The starting design was a 120-residue nanobody, modelled against a DUF5659 domain-containing protein from unclassified Candidatus Omnitrophota.

Target sequence: MNNSTYSTNDLWLSAFLKAKGLKIIRVEGNNRRAVFVFEDTSNRKELIEEFYNNGSVGVTLIKNAMADLKSAIFNME

Starting nanobody: QVQLQESGGGLVQPGGSLRLSCTASESIDDLIFVGWYRQISGKERELVARILAVGDKADYSDSVKGRFTITRDNTKNTVYLQMNSLKRGDTAVYYCNALTFEDGELENIWGQGTQVTVSS

Here is the predicted structure of the unmutated complex.
Amino acid sequence: MNNSTYSTNDLWLSAFLKAKGLKIIRVEGNNRRAVFVFEDTSNRKELIEEFYNNGSVGVTLIKNAMADLKSAIFNME
Amino acid sequence: QVQLQESGGGLVQPGGSLRLSCTASESIDDLIFVGWYRQISGKERELVARILAVGDKADYSDSVKGRFTITRDNTKNTVYLQMNSLKRGDTAVYYCNALTFEDGELENIWGQGTQVTVSS
């Protein structure tokens, strides 16, 4: 049961997690900082390990996730 | 650090056109956005237009909508501002701006500026 959040400031990790299906809740920050806040899942740690160990993700999924995250930062300013 | 170089400014008559270019010293694929601000004499620097470094999203100030178009060519690390139907009120120094993001930190990078003068 997911009752918590996971936050990271790493853009590529965030794009990977989003592409793998983690739900982003919000981007927090100001004109100098941004943090991506996700709804946490039981497999979050395994996904992070996959990212750092040549993980696999669909090219279109990560491309779209990256564009979405950059758009969220764009809209924050 | 990324450096930005503007070009294309100059003197033009009202109703004329200019195209500004901004070339980044590194790949713009790694930026959040690139855009243009301007400083009209006696006023604060204001947004003109900005474009996401990936995808097709762009914002324009109301004063330039329909007259200016921002585009990018990522293969040349260059962003363009096509300025049509220029008015005397568009006279300003135009600055290229980029937003970077690394490990949670956002940083604005600025070019040196290029003068646009609309005068008959």
């Amino acid at each position: 049961m997911n009752n918590s959040t996971y936050s990271t400031n790493d853009l590529w990790l965030s794009a990977f997690l989003k592409a793998k299906g983690l739900k982003i809740i919000r981007v927090e920050g100001n004109n100098r900082r941004a943090v991506f806040v996700f709804e946490d899942t039981s497999n979050r740690k395994e996904l992070i390990e996959e990212f750092y160990n040549n993980g696999s993700v669909g090219v279109t999924l990560i491309k779209n996730a990256m564009a979405d995250l950059k758009s969220a930062i764009f809209n924050m300013e | 650090q990324v450096q930005l170089q503007e070009s294309g400014g100059g003197l033009v008559q009202p109703g004329g056109s200019l195209r500004l270019s901004c070339t980044a010293s590194e790949s713009i694929d790694d930026l959040i956005f690139v855009g243009w601000y301007r400083q009209i004499s006696g006023k604060e620097r204001e947004l003109v237009a900005r474009i996401l470094a990936v995808g097709d999203k762009a914002d324009y100030s109301d004063s330039v909508k329909g007259r200016f178009t921002i585009t990018r060519d990522n293969t040349k690390n260059t962003v363009y501002l096509q300025m049509n139907s220029l008015k005397r009120g568009d006279t300003a120094v135009y600055y290229c701006n980029a937003l970077t993001f690394e490990d949670g930190e956002l940083e604005n990078i600025w070019g040196q500026g290029t003068q646009v003068t609309v005068s008959s």

All structures and outcomes here were computed, and none was measured in an experiment. Numbering runs sequentially along each chain, without an antibody scheme, and swaps always refer to the binder.

All three binding loops met the target. CDR1 hydrogen-bonded through its backbone to target Lys70 and covered target Ile73 and Phe74. CDR2 lay along the same helix, gathering several side chains around that phenylalanine. CDR3 set binder Phe101 into a largely hydrophobic pocket and made backbone hydrogen bonds with target Asn9, Arg32 and Ala34.

## Variant 1: R50Y

In CDR2, binder Arg50 lay against target Phe74 and hydrogen-bonded to its backbone. Carrying R50Y, the nanobody was predicted to bind far more weakly than the starting design. No reliable pose emerged. A rigid tyrosine probably could not reproduce arginine's combination of flexible packing and hydrogen bonding.

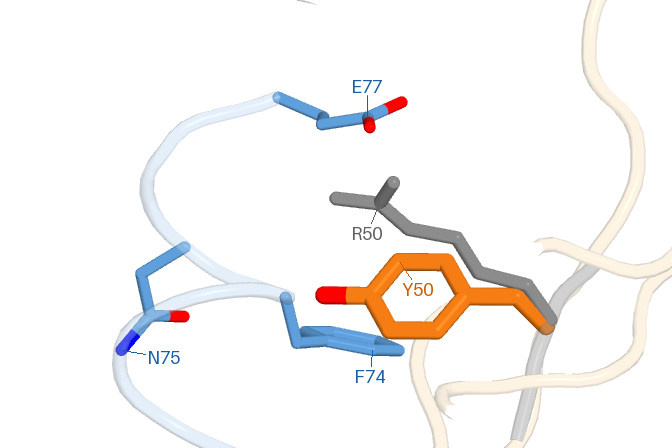
R50Y is overlaid on the earlier pose near target Phe74, Asn75 and Glu77, with the old side chain gray, the new one orange and target residues blue. In every panel, a dashed line is a polar contact in that particular model; only those that persist from model to model count as bonds in the text.

## Variant 2: F101Y+L106R

Binder Phe101 touched target Asn9, Leu11, Ala34, Phe36 and Ile73, while binder Leu106 rested on target Asn31, Arg32, Arg33 and Ile73. The computed outcome was a greatly destabilized complex, with no dependable pose. Placing arginine beside two target arginines may have caused repulsion, although L106R was never tested alone.

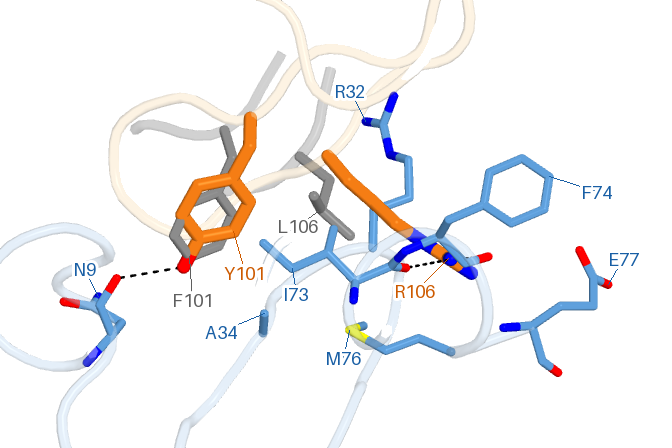
F101Y+L106R is shown among target residues including Asn9, Arg32, Ala34 and Ile73.

## Variant 3: V54I

Binder Val54, in CDR2, touched target Ala67. Introducing V54I brought no real shift in predicted binding. Isoleucine kept that contact, while binder Leu106 lost touch with target Ile73. The site apparently had room for an extra carbon but little use for it.

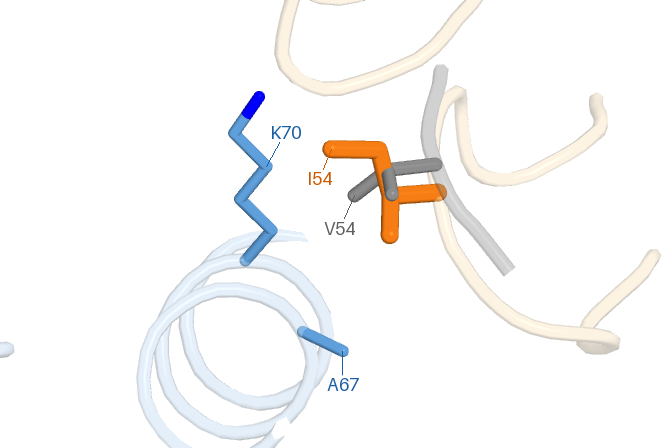
V54I is shown beside target Ala67 and Lys70.

## Variant 4: G104D

Binder Gly104, in CDR3, formed backbone-to-backbone hydrogen bonds with target Asn9 and Ala34. Against the starting design, G104D was predicted to be far worse, and the binder could not be placed with confidence. Glycine allows close approach and unusual backbone angles, either of which aspartate might have disturbed.

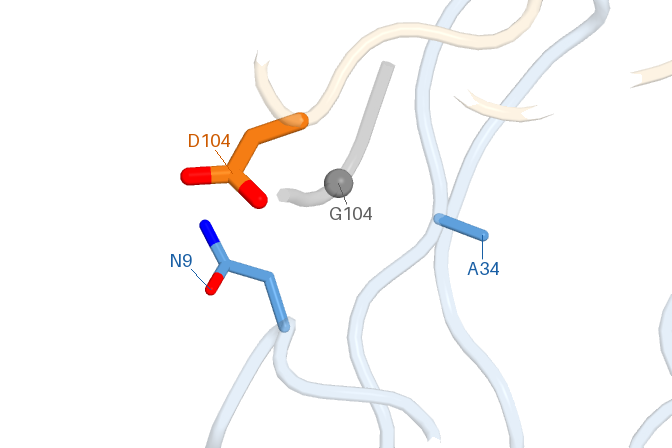
G104D is overlaid on the earlier pose beside target Asn9 and Ala34.

## Variant 5: F101Y+G104N

Binder Phe101 filled the pocket by target Leu11, and binder Gly104 bonded to target Asn9 and Ala34. With both swapped, predicted affinity was diminished. Binder Tyr101 now hydrogen-bonded to those two backbones, while binder Asn104 merely leaned on target Asn9. Binder Asp103 also lost its bond to that residue. A new salt bridge from binder Arg50 to target Glu77 apparently did not make up for the loosened loop.

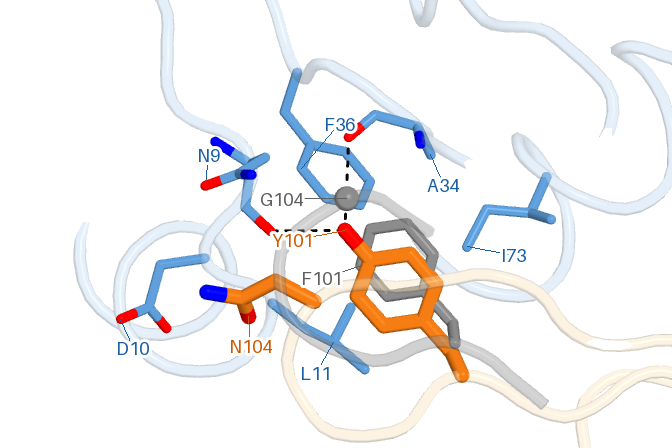
F101Y+G104N is shown with target Asn9, Asp10, Leu11, Ala34, Phe36 and Ile73.

## Variant 6: D30N+G104N

Binder Asp30, in CDR1, only grazed target Lys70, whereas binder Gly104 held the target backbone. This pair was instructive because it impaired predicted binding. Binder Asn30 stayed peripheral, binder Asn104 traded glycine's hydrogen bonds for contact with target Asn9, and contacts with the target helix thinned. Suspicion fell on G104N, shared with the previous variant, though neither pair isolated it.

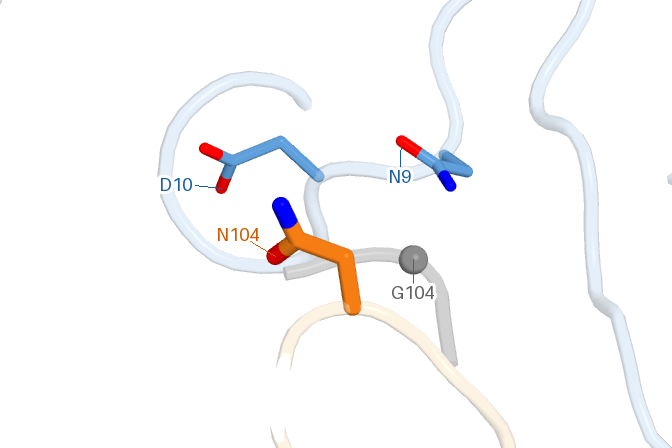
G104N is shown near target Asn9 and Asp10, with the old binder laid onto the new pose.

## Variant 7: I32Y

Binder Ile32, in CDR1, nestled against target Lys70 and Ile73. Carrying I32Y, the nanobody was expected to be a much weaker binder. No trustworthy pose was found, but the larger ring may have been too bulky so close to the helix.

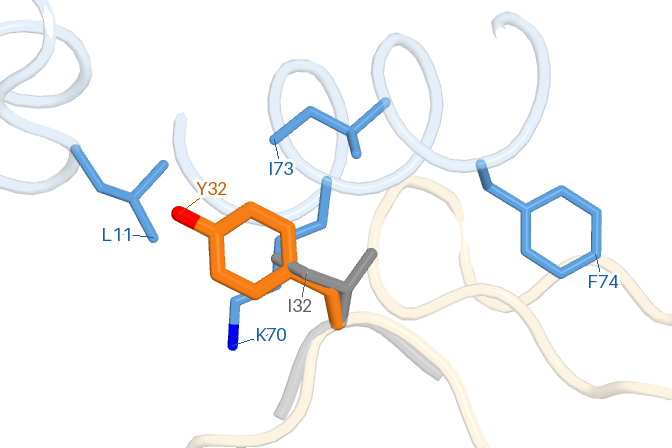
I32Y is overlaid on the earlier pose among target Leu11, Lys70, Ile73 and Phe74.

## Variant 8: N108R

Binder Asn108, in CDR3, had no steady contact with the target. The modelled outcome of N108R was a more stable complex. Arginine formed a salt bridge with target Glu77 and hydrogen-bonded to the backbone of target Asn31, although binder Leu106 slipped off target Ile73. Its length and charge probably recruited partners beyond asparagine's reach. This became the best design so far.

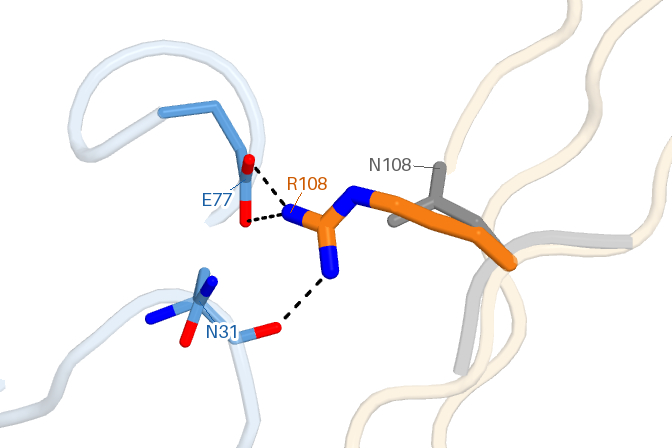
N108R is shown with target Asn31 and Glu77.

## Variant 9: D30E+F101L

In the design carrying N108R, binder Asp30 brushed target Lys70 and binder Phe101 occupied its pocket. Introducing D30E+F101L gave a decline in predicted binding. Glutamate remained marginal, while leucine kept target Leu11, Ala34 and Phe36 but lost Asn9 and Ile73. An underfilled pocket was the likelier cause, though the swaps were not separated.

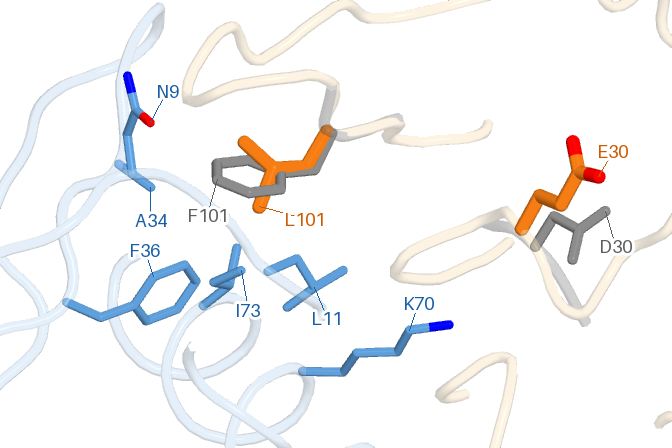
D30E+F101L is shown with target Asn9, Leu11, Ala34, Phe36, Lys70 and Ile73.

## Variant 10: L99R

Binder Leu99, in CDR3, rested against target Glu77. Compared with the best design so far, L99R was predicted to bind better. Arginine added a salt bridge to that glutamate and took over from binder Arg108 the hydrogen bond to the backbone of target Asn31. Binder Leu106 also regained target Ile73. A positive charge presumably suited the acidic neighbour better than a hydrocarbon did, and L99R was carried forward with N108R.

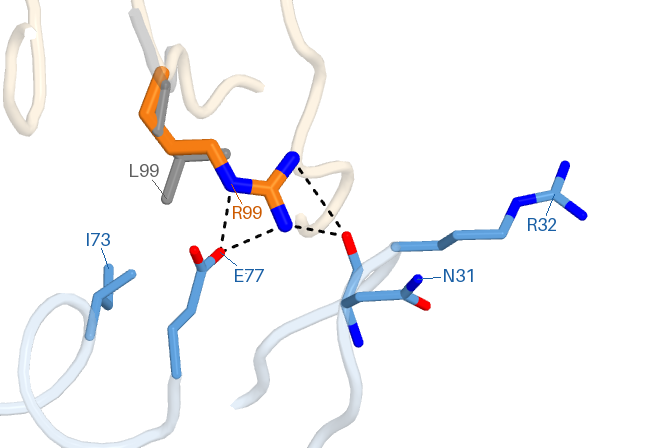
L99R is shown with target Asn31, Arg32, Ile73 and Glu77.

## Variant 11: R99Y

Binder Arg99 linked target Asn31 and Glu77. With R99Y, predicted affinity was greatly diminished. Tyrosine still hydrogen-bonded to both partners but could not form the salt bridge. Together with the leucine comparison, this suggested that charge mattered more here than hydrogen bonding alone.

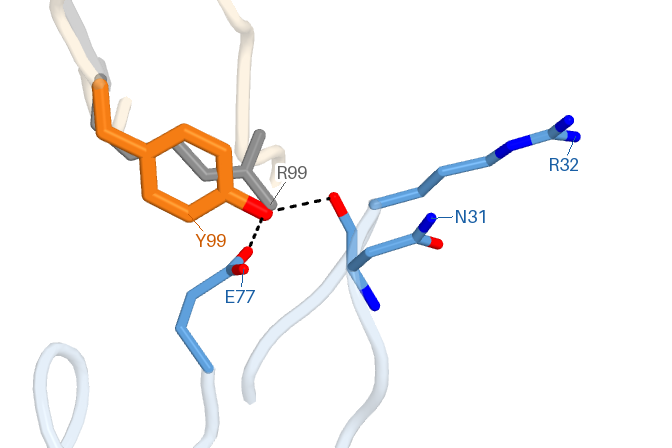
R99Y is shown beside target Asn31, Arg32 and Glu77.

## Variant 12: L52R+F101S

Binder Leu52, in CDR2, covered target Lys70, Ser71 and Phe74, and binder Phe101 sat in the pocket. The pair was notable for severely impairing predicted binding, leaving no credible pose. Serine may have emptied the pocket, and arginine may have been repelled by target Lys70. Either could have sufficed.

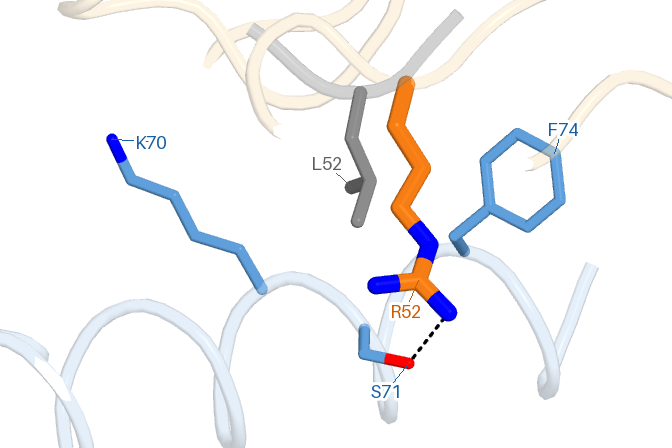
L52R is shown with target Lys70, Ser71 and Phe74.

## Variant 13: F101Y

Binder Phe101 contacted target Asn9, Leu11, Ala34, Phe36 and Ile73. Carrying F101Y, the nanobody was predicted to bind about as well as the best design so far. Tyrosine hydrogen-bonded to the backbones of target Asn9 and Ala34 but lost Ile73, and binder Gly104 lost its bond to target Ala34. Gains and losses seemed to cancel, and the variant was set aside.

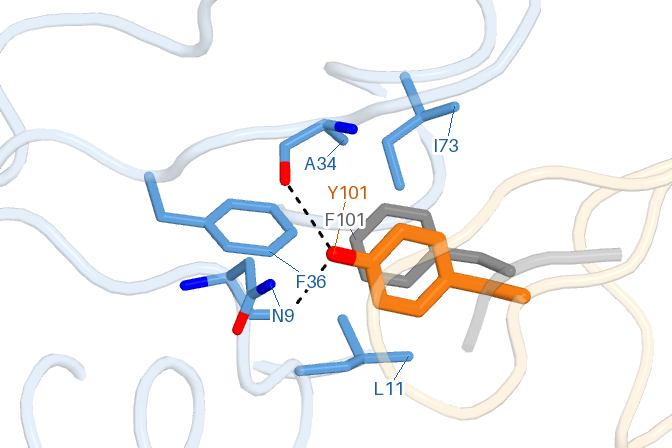
F101Y is shown among target Asn9, Leu11, Ala34, Phe36 and Ile73.

## Variant 14: D29S

Binder Asp29, in CDR1, hydrogen-bonded through its backbone to target Lys70. The computed outcome of D29S was an essentially unchanged complex, and the swap was not kept. Serine made the same bond, so the side chain probably mattered little.

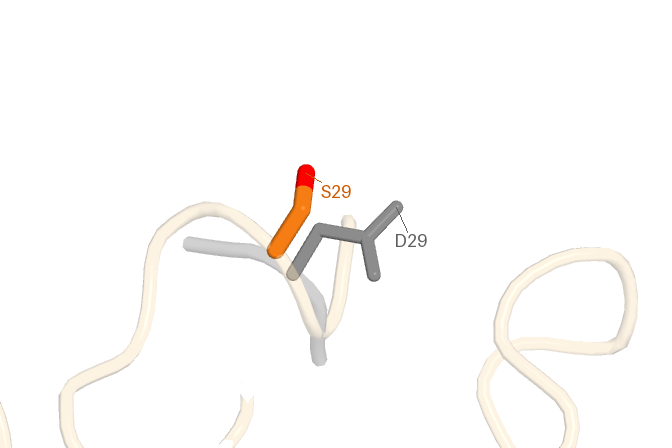
D29S is shown with no target residue near enough to be drawn.

## Variant 15: K57G+F101Y

Binder Lys57, in CDR2, hydrogen-bonded to target Ser71 and Asn75 and lay on Phe74, while binder Phe101 held the pocket. Introducing K57G+F101Y improved predicted binding. Glycine scarcely reached target Phe74, and tyrosine again bonded to the backbones of target Asn9 and Ala34, with binder Gly104 losing its bond to the latter.

Because F101Y alone had been neutral in the same design, the gain probably came from K57G or from the combination. The contacts did not explain it. Both swaps joined the best design so far.

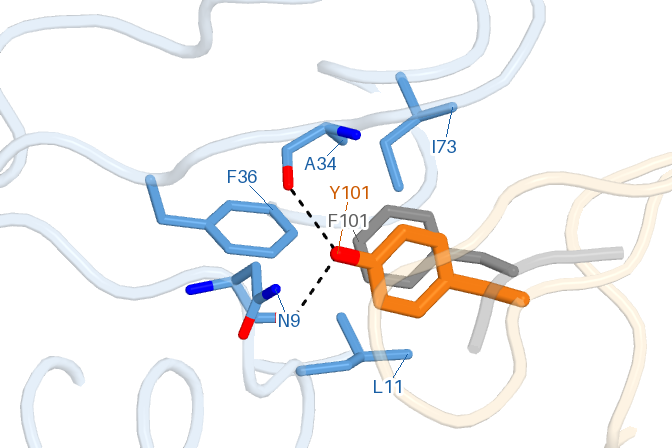
F101Y is shown with target Asn9, Leu11, Ala34, Phe36 and Ile73.

## Variant 16: G104N

By now binder Gly104 only skimmed target Asn9, Arg32, Arg33 and Ala34. Against the best design so far, G104N was computed to be roughly equivalent, and it was not adopted. Asparagine lay against target Asn9 and Asp10, binder Arg99 gained a hydrogen bond to target Asn31, and binder Leu106 exchanged target Asn31 for Ala34. Asparagine may have been tolerated because glycine's backbone bonds had already faded.

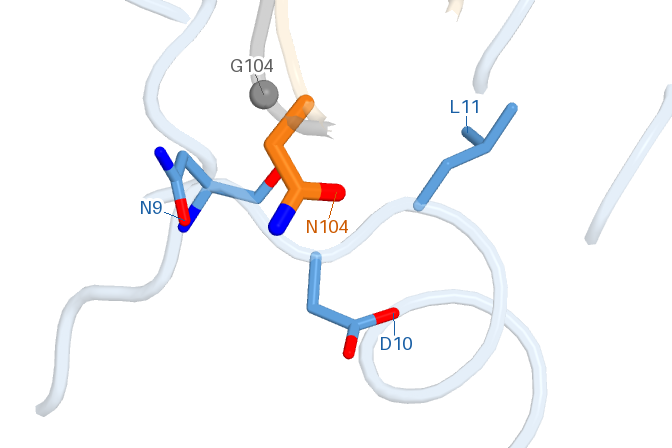
G104N is shown beside target Asn9, Asp10 and Leu11.

## Variant 17: G57R

Binder Gly57 hardly touched target Phe74. With G57R, predicted affinity was diminished, even though arginine lay against that ring and hydrogen-bonded to target Asn75. As with lysine, the cost of ordering a long, charged side chain may have outweighed the contacts it made.

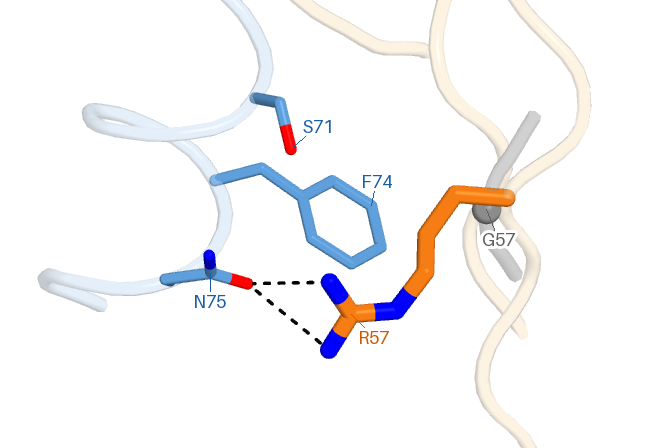
G57R is shown with target Ser71, Phe74 and Asn75.

## Variant 18: G104T

Binder Gly104 sat lightly against target Asn9 and the stretch from Arg32 to Ala34. G104T deserved a look because it impaired predicted binding. Threonine touched target Asn9 and binder Tyr101 gained target Ile73, but binder Leu52 and Leu106 lost target Lys70 and Asn31, respectively. Branching next to the backbone may have strained the loop more than asparagine had.

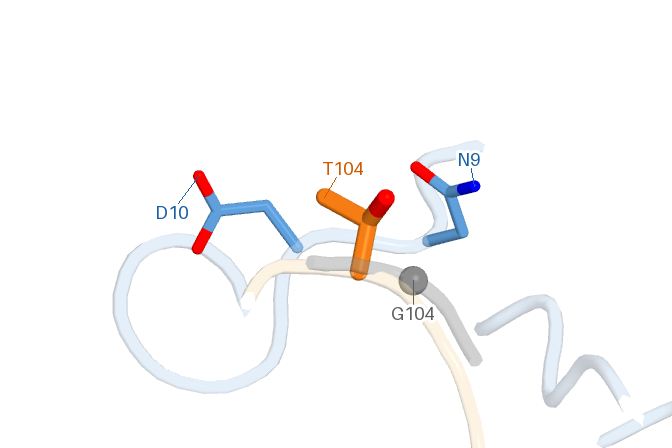
G104T is shown beside target Asn9 and Asp10.

## Variant 19: F33I+G57R

Binder Phe33, in CDR1, lay against target Phe74 and Glu77, while binder Gly57 made almost no contact. Carrying F33I+G57R, the nanobody was predicted to bind far more weakly. Isoleucine kept only target Phe74, and arginine reached target Ser71, Phe74 and Asn75. Binder Val54 and Leu106 lost target Ala67 and Arg33, respectively. Since G57R alone had cost less, removing the aromatic ring probably added to the damage.

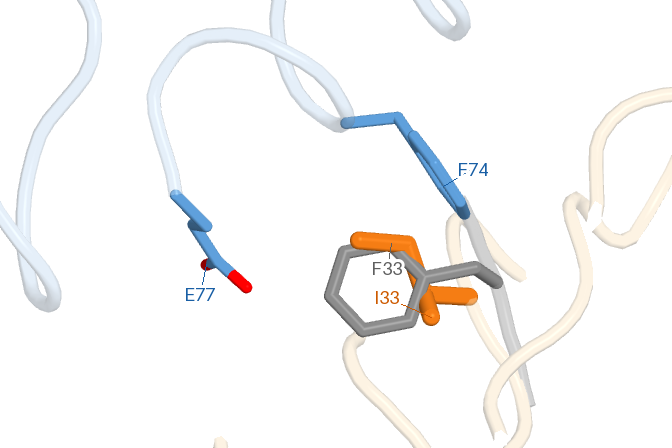
F33I is shown with target Phe74 and Glu77.

## The resulting design

The best design overall was variant 15, carrying K57G+L99R+F101Y+N108R. It was predicted to bind far better than the start, with moderate confidence in its modelled interface.

Final nanobody: QVQLQESGGGLVQPGGSLRLSCTASESIDDLIFVGWYRQISGKERELVARILAVGDGADYSDSVKGRFTITRDNTKNTVYLQMNSLKRGDTAVYYCNARTYEDGELERIWGQGTQVTVSS

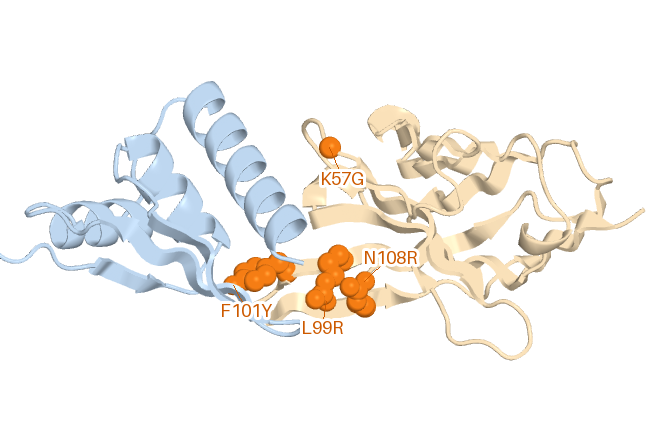
The whole final complex is shown with the target pale blue, the binder pale orange and the side chains that differ from the start as orange spheres.

## What this target wants

The predictions favored positive charge near target Glu77, supplied by arginines at binder positions 99 and 108. They favored an aromatic ring, phenylalanine or tyrosine, at binder position 101, in the pocket lined by target Leu11, Ala34 and Phe36. Along the target helix bearing Lys70, Ile73 and Phe74, they favored keeping binder Ile32, Phe33 and Arg50. Binder Leu52 and Leu106 also supplied hydrophobic packing, though they were changed only in pairs.

Elsewhere, the predictions favored staying small. Glycine did best at binder position 57, despite touching less of the target than lysine or arginine, and it was the safest choice at binder position 104. They disfavored aspartate or threonine at 104 and tyrosine at binder positions 32, 50 or 99. Less certainly, they argued against shrinking the binder's ring at 101 or placing arginine beside the target's own basic residues.